Mutating a minibinder against a YCII-related protein

The surface this binder covers is mainly a helical stretch of a YCII-related domain-containing protein from a Betaproteobacteria bacterium. It offers methionines and small alanines, flanked by acidic and amide side chains. The 63-residue binder meets it chiefly with its first helix and third strand. Every structure and every verdict on binding here comes from computation, not experiment.

Target: MLARRRPIAKFYFGIYEALRQLSVESGFSTLATRSLNQQGPSMKYLLLCQIQPASFADVSPDTEAQMMASMMAYNQQLIQAGVLVAAGQLAPADTAQRVFTQKGRIKTEEGNALTGDTQIGGYYLIDVPGETEATGWAAKCPLVHMGSLEVRKVAYAPI

Starting binder: MSEREEAEEFAKKLAKAIAKIQKPEELVVRVEEENGELFIVVEDVKKGIIQRYPPPFELRRFR

Predicted complex (target, then binder):
């Protein structure tokens, strides 16, 4: 297949650079940039996709494809609304490494710090006016039917 | 069945599901390999949106 050249960055989730390109290609002006910079305050919220891997153990390939398609539609909605800052699907939790201090020495151990059957499977970082909008977006995520989304306001970011 | 062939088979199922849910005017679904890892790449051509996902079996390899 002869793929057409697109200035589209590759993401693990494949999210977003096309939307940024559409904004640039449709017209960029100093006034428009200034207006965006002077819009009212917005807040960042982290949506943590909490899943139980056992819930996916016996899912058929057709059901997996339907779920993935639904998540891709959700991702497009976030992109189209202009609220998506970042997103990612995480590797299974048993691939995690924990780094900590023990008796004055840095230690690295495999495994995650969470207990129980729930893992963080992915995340969305969104830019919205407040909690009502953030929980509204979380409610639209297909994964709420297979697990839950924890909605956490970003209280501080160095950038 | 090779991992590539398995990914191609899943990509076909994914394309059908996307067509049903999103009804795009032009959809490209393909398998790409980067640094020895497989990805399913989905492009809604009219919207210019590209999304990349590992195949389901690739995620299970991160144990």
């Amino acid at each position: 297949m002869l793929a057409r050249r697109r200035p589209i960055a590759k993401f693990y989730f494949g999210i977003y650079e096309a939307l940024r390109q559409l904004s640039v290609e449709s017209g960029f002006s100093t006034l428009a940039t200034r207006s965006l910079n002077q819009q009212g305050p917005s807040m960042k919220y982290l949506l943590l996709c909490q899943i139980q891997p056992a819930s996916f153990a016996d899912v058929s390939p057709d059901t997996e494809a339907q779920m993935m398609a639904s998540m891709m539609a959700y991702n497009q909605q976030l992109i189209q609304a202009g609220v998506l800052v970042a997103a990612g699907q995480l590797a299974p939790a048993d691939t995690a490494q924990r780094v900590f201090t023990q008796k004055g020495r840095i230690k690295t151990e495999e495994g995650n710090a969470l207990t129980g059957d729930t893992q963080i499977g992915g995340y969305y970082l969104i830019d919205v006016p407040g909690e009502t909008e953030a929980t509204g977006w979380a409610a639209k995520c297909p994964l709420v039917h297979m697990g839950s989304l924890e909605v956490r306001k970003v209280a501080y970011a160095p950038i | 069945m090779s991992e590539r062939e398995e990914a191609e088979e899943f990509a076909k199922k994914l394309a059908k599901a996307i067509a049903k849910i999103q009804k795009p005017e032009e959809l490209v679904v393909r398998v790409e390999e980067e640094n020895g890892e497989l990805f399913i790449v989905v492009e809604d051509v009219k919207k210019g949106i590209i999304q990349r996902y590992p195949p389901p079996f690739e995620l299970r390899r991160f144990r």

All mutations are in the binder, and target residues are marked as such. Each mutant is made from, and compared with, the current lead, which at first is the starting binder.

Problem 1. Is this binder improved by Q22R, in the first helix? Solution. It appears not; predicted binding worsens greatly. Q22 lies against target A73 and hydrogen-bonds to target Q76 and the backbone of target A69. With arginine, the complex cannot be modelled with confidence. A longer, charged side chain plausibly fits badly where a neutral amide can both donate and accept hydrogen bonds.

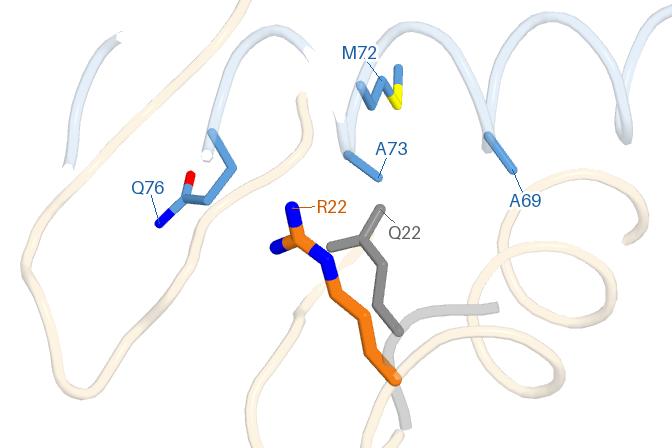
Q22R beside target A69, M72, A73 and Q76, with the old side chain gray, the new one orange and target residues blue. These views use one predicted model apiece and draw its polar contacts as dashes; the text counts only contacts that most of the models share.

Problem 2. In short, what is the expected effect of R30M/Y53H/P54D, in the first and third strands? Solution. Essentially none, so the lead stays. Y53 touches target M68 and M72 and hydrogen-bonds to target N75. As the binder shifts, histidine keeps target M68 and bonds to target Q89 instead. Position 54 loses target Y12, while position 30 has no lasting contact either way. Losses and gains may cancel.

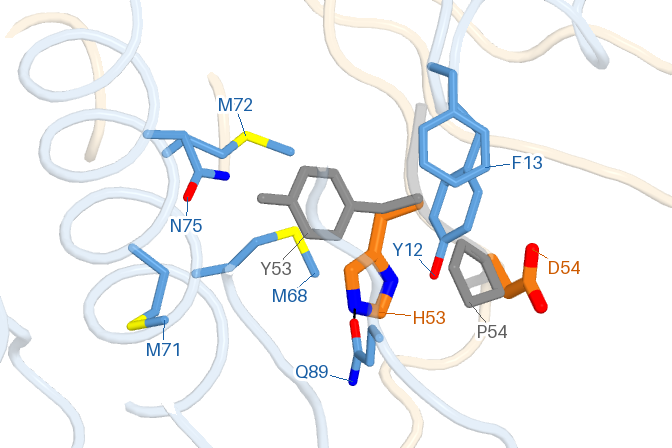
Y53H and P54D with target Y12, M68, M72, N75 and Q89.

Problem 3. Can you tell whether the loop mutation P56D improves or worsens binding? Solution. It is predicted to worsen it. Proline rests against target E64, whereas aspartate finds no stable partner, and the binder repositions. Replacing a rigid ring with a negative charge near a glutamate could both loosen the loop and introduce repulsion.

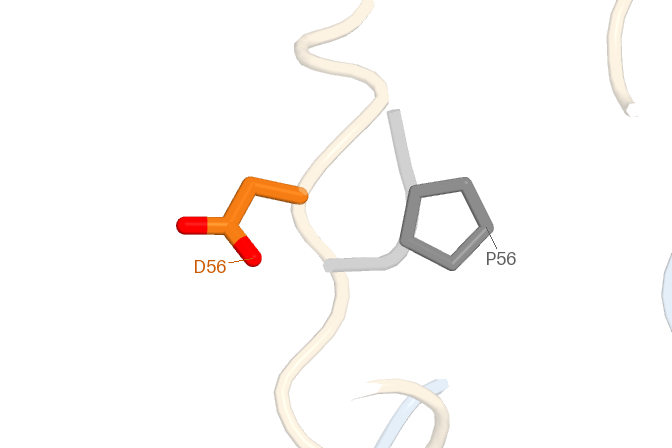
P56D, with the old binder overlaid on the new pose and no target residue near enough to draw.

Problem 4. Would A17H, in the first helix, hurt how the binder sticks? Solution. No, it should actually help. Histidine keeps alanine's contacts with target A65 and Q66 and reaches far enough to hydrogen-bond to target D62. The binder moves, giving up K13's salt bridge to that aspartate and Q22's bond to the backbone of target A69. A ring that both packs and donates a hydrogen bond seems worth the exchange. This mutant becomes the current lead.

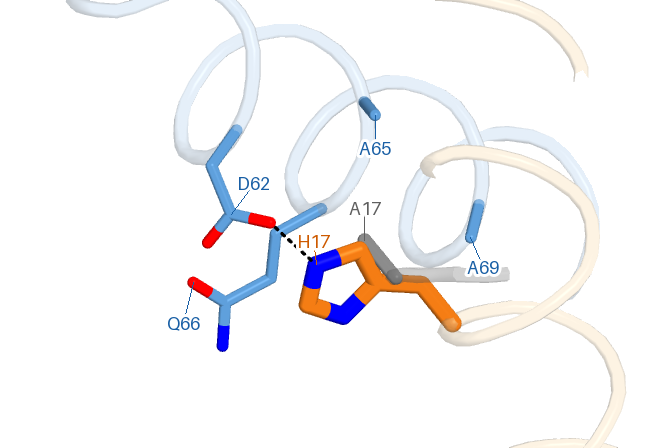
A17H among target D62, A65, Q66 and A69.

Problem 5. True or false: F10Y/H17Y/I50Y, in the first helix and third strand, would cost some binding. Solution. True, the prediction is a loss. Y10 retains target E64 and A65 but loses phenylalanine's contact with target M68. Y17 preserves the hydrogen bond to target D62, and position 50 only grazes target E17 before and after. This mutant alone cannot tell us which tyrosine is responsible.

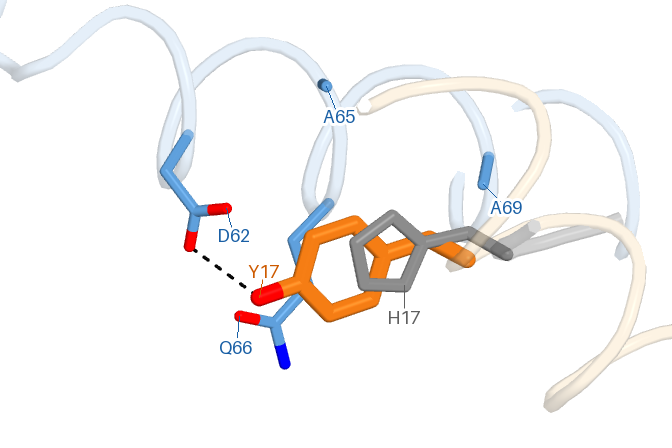
H17Y with target D62, A65, Q66 and A69.

Problem 6. Does I50Y alone improve the binder? Solution. It appears not; modelled binding worsens. The faint contact with target E17 disappears and the binder shifts, which hardly explains the loss. Isoleucine's branched side chain favors strands, so its role may be structural. This mutation could account for the previous result.

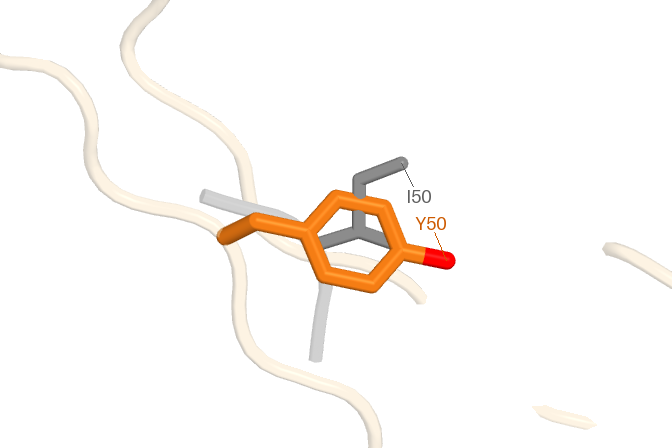
I50Y, with no target residue close enough to show.

Problem 7. Briefly, what should Q51N, in the third strand, do to binding? Solution. It is expected to have no real effect, and the lead is unchanged. In the current lead, Q51 lies against target A18; the shorter asparagine touches target I15 instead. The amide survives, and one contact apparently substitutes for another.

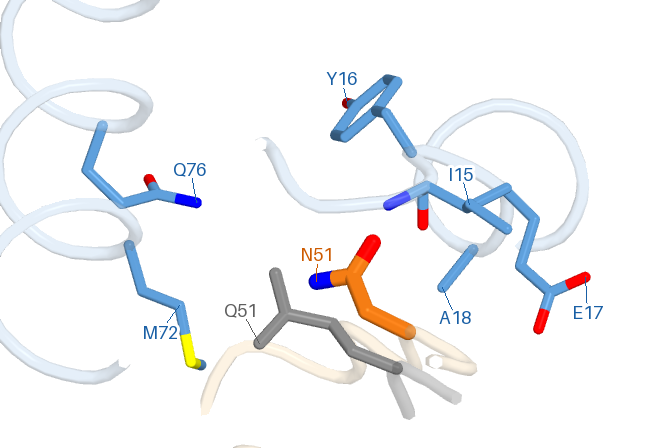
Q51N near target I15, A18, M72 and Q76.

Problem 8. Does F10Y/P55F/E58F, spanning both helices and a loop, improve or worsen binding? Solution. It improves predicted binding. Y10 again loses target M68, but now hydrogen-bonds to the backbone of target A65. In the second helix, F58 leans on target Q89, where glutamate had no lasting partner. Position 55 stays unengaged. As the binder resettles, L14 gains target M72 and D44 hydrogen-bonds to target Q76. The added hydrogen bonds and aromatic packing may all contribute, so no single mutation earns the credit. All three carry forward in the new lead.

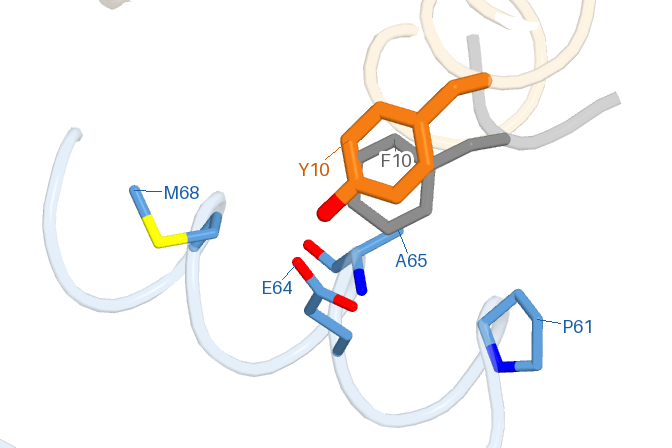
F10Y beside target P61, E64, A65 and M68.

Problem 9. Would K13L/Q22I/Q51M, in the first helix and third strand, hurt binding? Solution. Yes, it is predicted to hurt badly. In the current lead, Q22 hydrogen-bonds to target Q76, and Q51 to target N75 and the backbone of target M72. Their nonpolar replacements cannot make those bonds and merely brush target A69 and G14, respectively. L13 picks up target P61, but the binder moves and L14 loses target M68. Removing the amides is a likely cause, though it is not isolated.

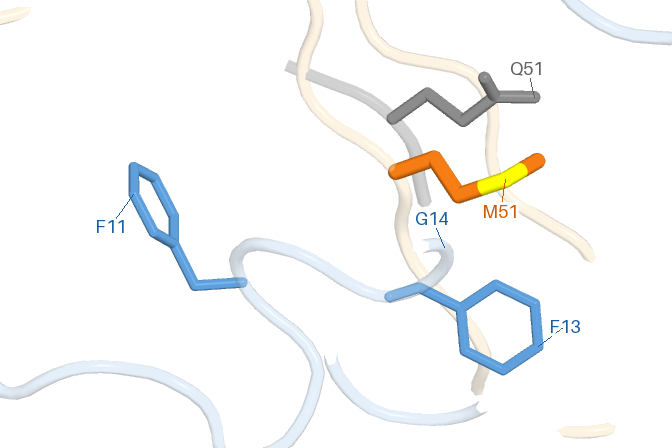
Q51M near target F11, F13 and G14, with the old binder superimposed on the new pose.

Problem 10. True or false: K13L/K47D/Q51M, which leaves Q22 in place, would cost binding. Solution. True, and the computed loss is large. M51 nestles against target F13 and M72 without glutamine's hydrogen bonds. The loop residue D47 loses lysine's contact with target Q80, while L13 touches target P61 and D62. The binder shifts, and D44's bond to target Q76 breaks. Extra nonpolar contact does not seem to repay the polar losses.

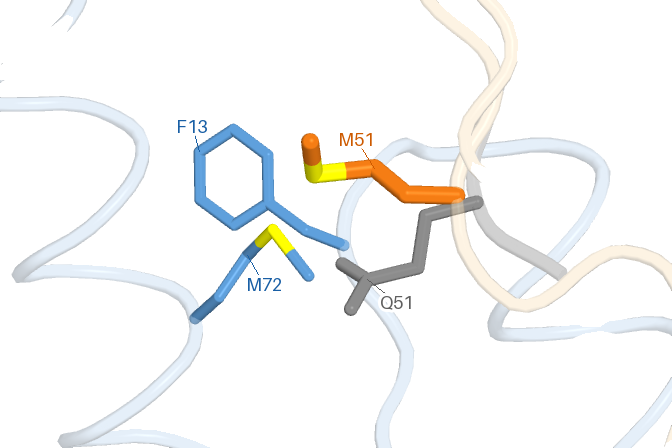
Q51M with target F13 and M72, the old binder laid over the new pose.

Problem 11. Is the binder improved by the conservative loop mutation V45L? Solution. It appears not; predicted binding falls. Neither side chain holds a contact with the target, but neighboring D44 stops packing against target Q76. The effect may be indirect, through the shape of the loop.

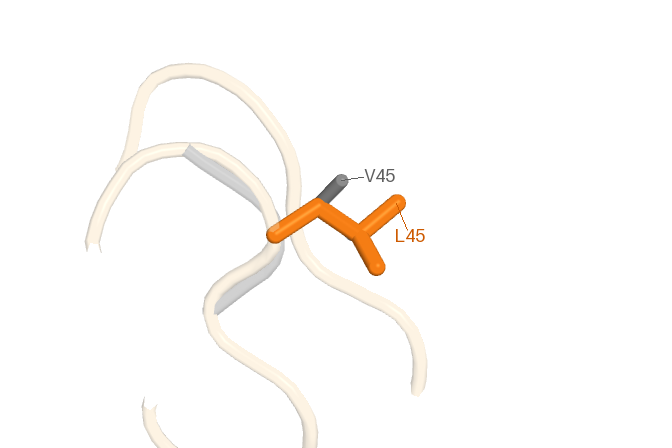
V45L, with the old binder overlaid on the new pose and no target residue within drawing range.

Problem 12. What do we expect from I50Y in the current lead? Solution. It is expected to diminish binding greatly. Neither residue engages the target consistently, yet the binder moves and both Q22 and D44 lose their hydrogen bonds to target Q76. As in mutant 6, the bulky ring may disturb how this strand sits, although its own contacts offer no explanation.

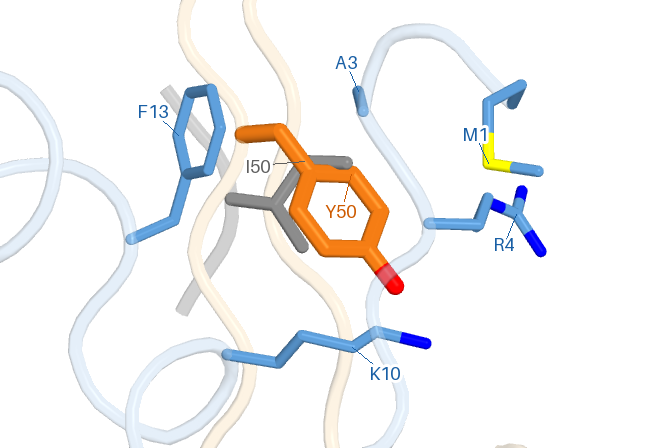
I50Y with target M1, A3, R4, K10 and F13.

Problem 13. Can you say whether I21M/F57M/F62V, in both helices and a loop, helps or harms? Solution. It sharply worsens modelled binding. M21 keeps target A69 and trades target S70 for Q66, while M57 still touches target M68. F62 spans target I51, P53 and F56, but the smaller valine reaches only the proline. The binder also shifts, breaking hydrogen bonds from Y10, Q22 and D44. Lost hydrophobic coverage is a plausible contributor, though the three mutations cannot be separated.

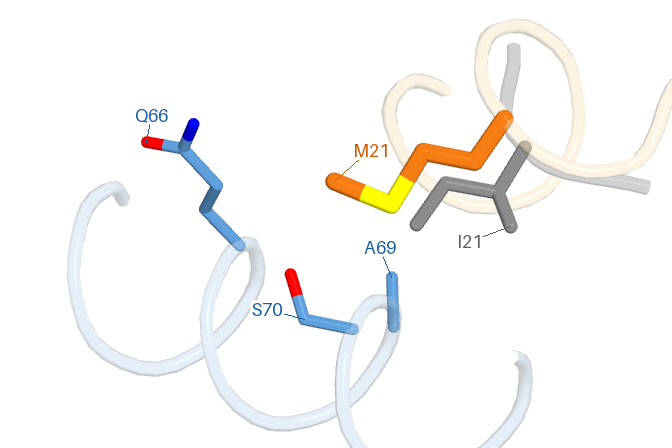
I21M beside target Q66, A69 and S70, with the old binder aligned to the new pose.

Problem 14. Would I49H, in the third strand, weaken the binder's hold? Solution. Yes, it is predicted to weaken it severely. Isoleucine lies across target Q76, I79 and Q80. Histidine leaves all of them and only skims target Q21; the binder moves, and Q22 loses its bond to target Q76. A branched hydrocarbon probably suits the target's isoleucine and the carbon stems of its glutamines better than a flat, polar ring.

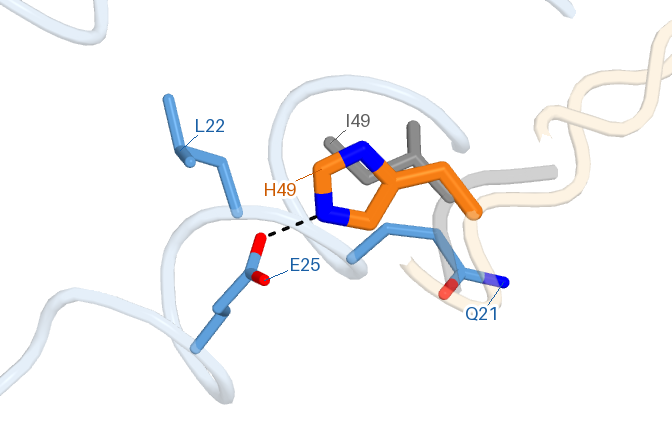
I49H near target Q21, L22 and E25, with the old binder superimposed on the new pose.

Problem 15. True or false: D44S/G48K/F62Y, in two strands and the second helix, would cost binding. Solution. True, much predicted binding is lost. The shorter S44 gives up aspartate's hydrogen bond and packing with target Q76. K48 reaches target E25, where glycine had no stable contact, and Y62 keeps target P53 and F56 but loses target I51. The binder shifts, and I49 also leaves target Q76. Disengaging that glutamine may matter, but any of the mutations could contribute.

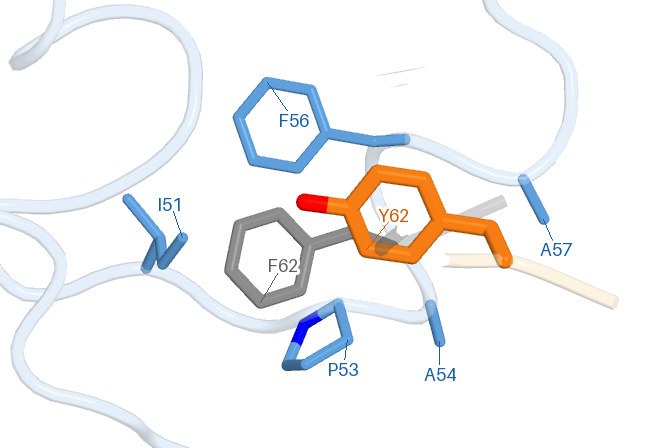
F62Y with target I51, P53, A54, F56 and A57, the old binder laid over the new pose.

Problem 16. Does K13L by itself improve the binder? Solution. It appears not; computed binding worsens. Lysine only brushes target D62 and A65, whereas leucine sits against target P61 and D62. However, the binder moves, and although K16 gains a salt bridge to target D62, Y10 and D44 lose their hydrogen bonds. Closer local packing may come at the expense of the wider fit. This mutation could explain part of the losses in mutants 9 and 10.

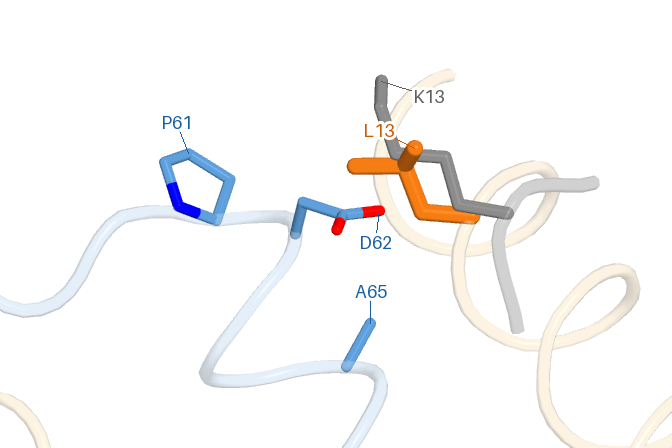
K13L beside target P61, D62 and A65.

Problem 17. In brief, what is the expected effect of Y10F/H17A/I50G, in the first helix and third strand? Solution. It is expected to diminish binding substantially. F10 regains target M68 but lacks the hydrogen bond to the backbone of target A65. A17 loses the bond to target D62 and touches only target Q66. Position 50 still has no lasting contact, though glycine may loosen the strand. In the shifted complex, Q22 and D44 lose their bonds to target Q76. The result fits the benefit of A17H, without apportioning the loss.

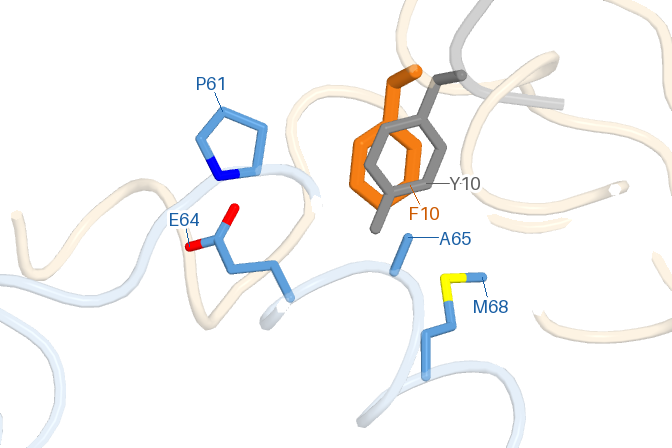
Y10F with target P61, E64, A65 and M68.

The best design overall is mutant 8, which carries F10Y/A17H/P55F/E58F. Its interface is modelled with confidence, and its predicted binding is far better than the starting binder's.

Final binder: MSEREEAEEYAKKLAKHIAKIQKPEELVVRVEEENGELFIVVEDVKKGIIQRYPFPFFLRRFR

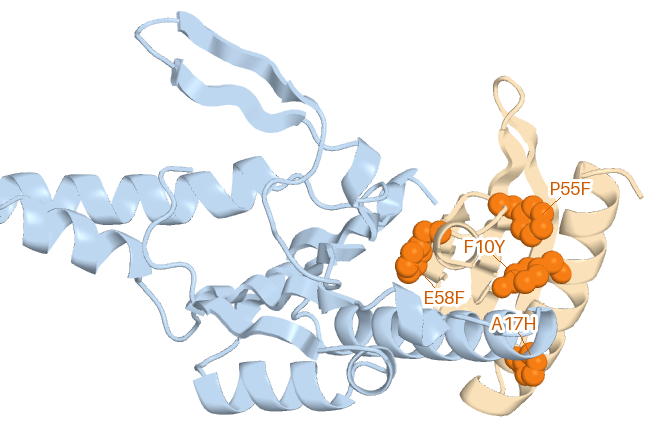
The whole final complex, with the target pale blue, the binder pale orange and side chains that differ from the start as orange spheres.

What, then, does this target want? The predictions favor a hydrophobic center bordered by hydrogen bonds. In the final model, binder L14, I18, I21, V42, Y53 and F57 cover target M68, A69 and M72, and L59 and F62 extend the nonpolar contact to target F56.

At one end, the predictions favor histidine at binder position 17, donating to target D62; this is the only gain traced to a single mutation. Y10 and F58 add aromatic contacts, but are supported only as part of a group. At the other end, they favor surrounding target Q76 with a neutral amide at binder position 22, an acceptor such as D44, and a branched hydrophobe at 49. Binder Q51 and Y53 hydrogen-bond to target N75, although an earlier lead tolerates N51, and another tolerates H53 alongside other mutations.

The predictions disfavor binder R22, H49, D56 and L13, as well as combinations that remove the amide at 51 or alter F62. They also favor leaving V45 and I50 alone, since a residue with no lasting target contact may still help position those that carry the interface.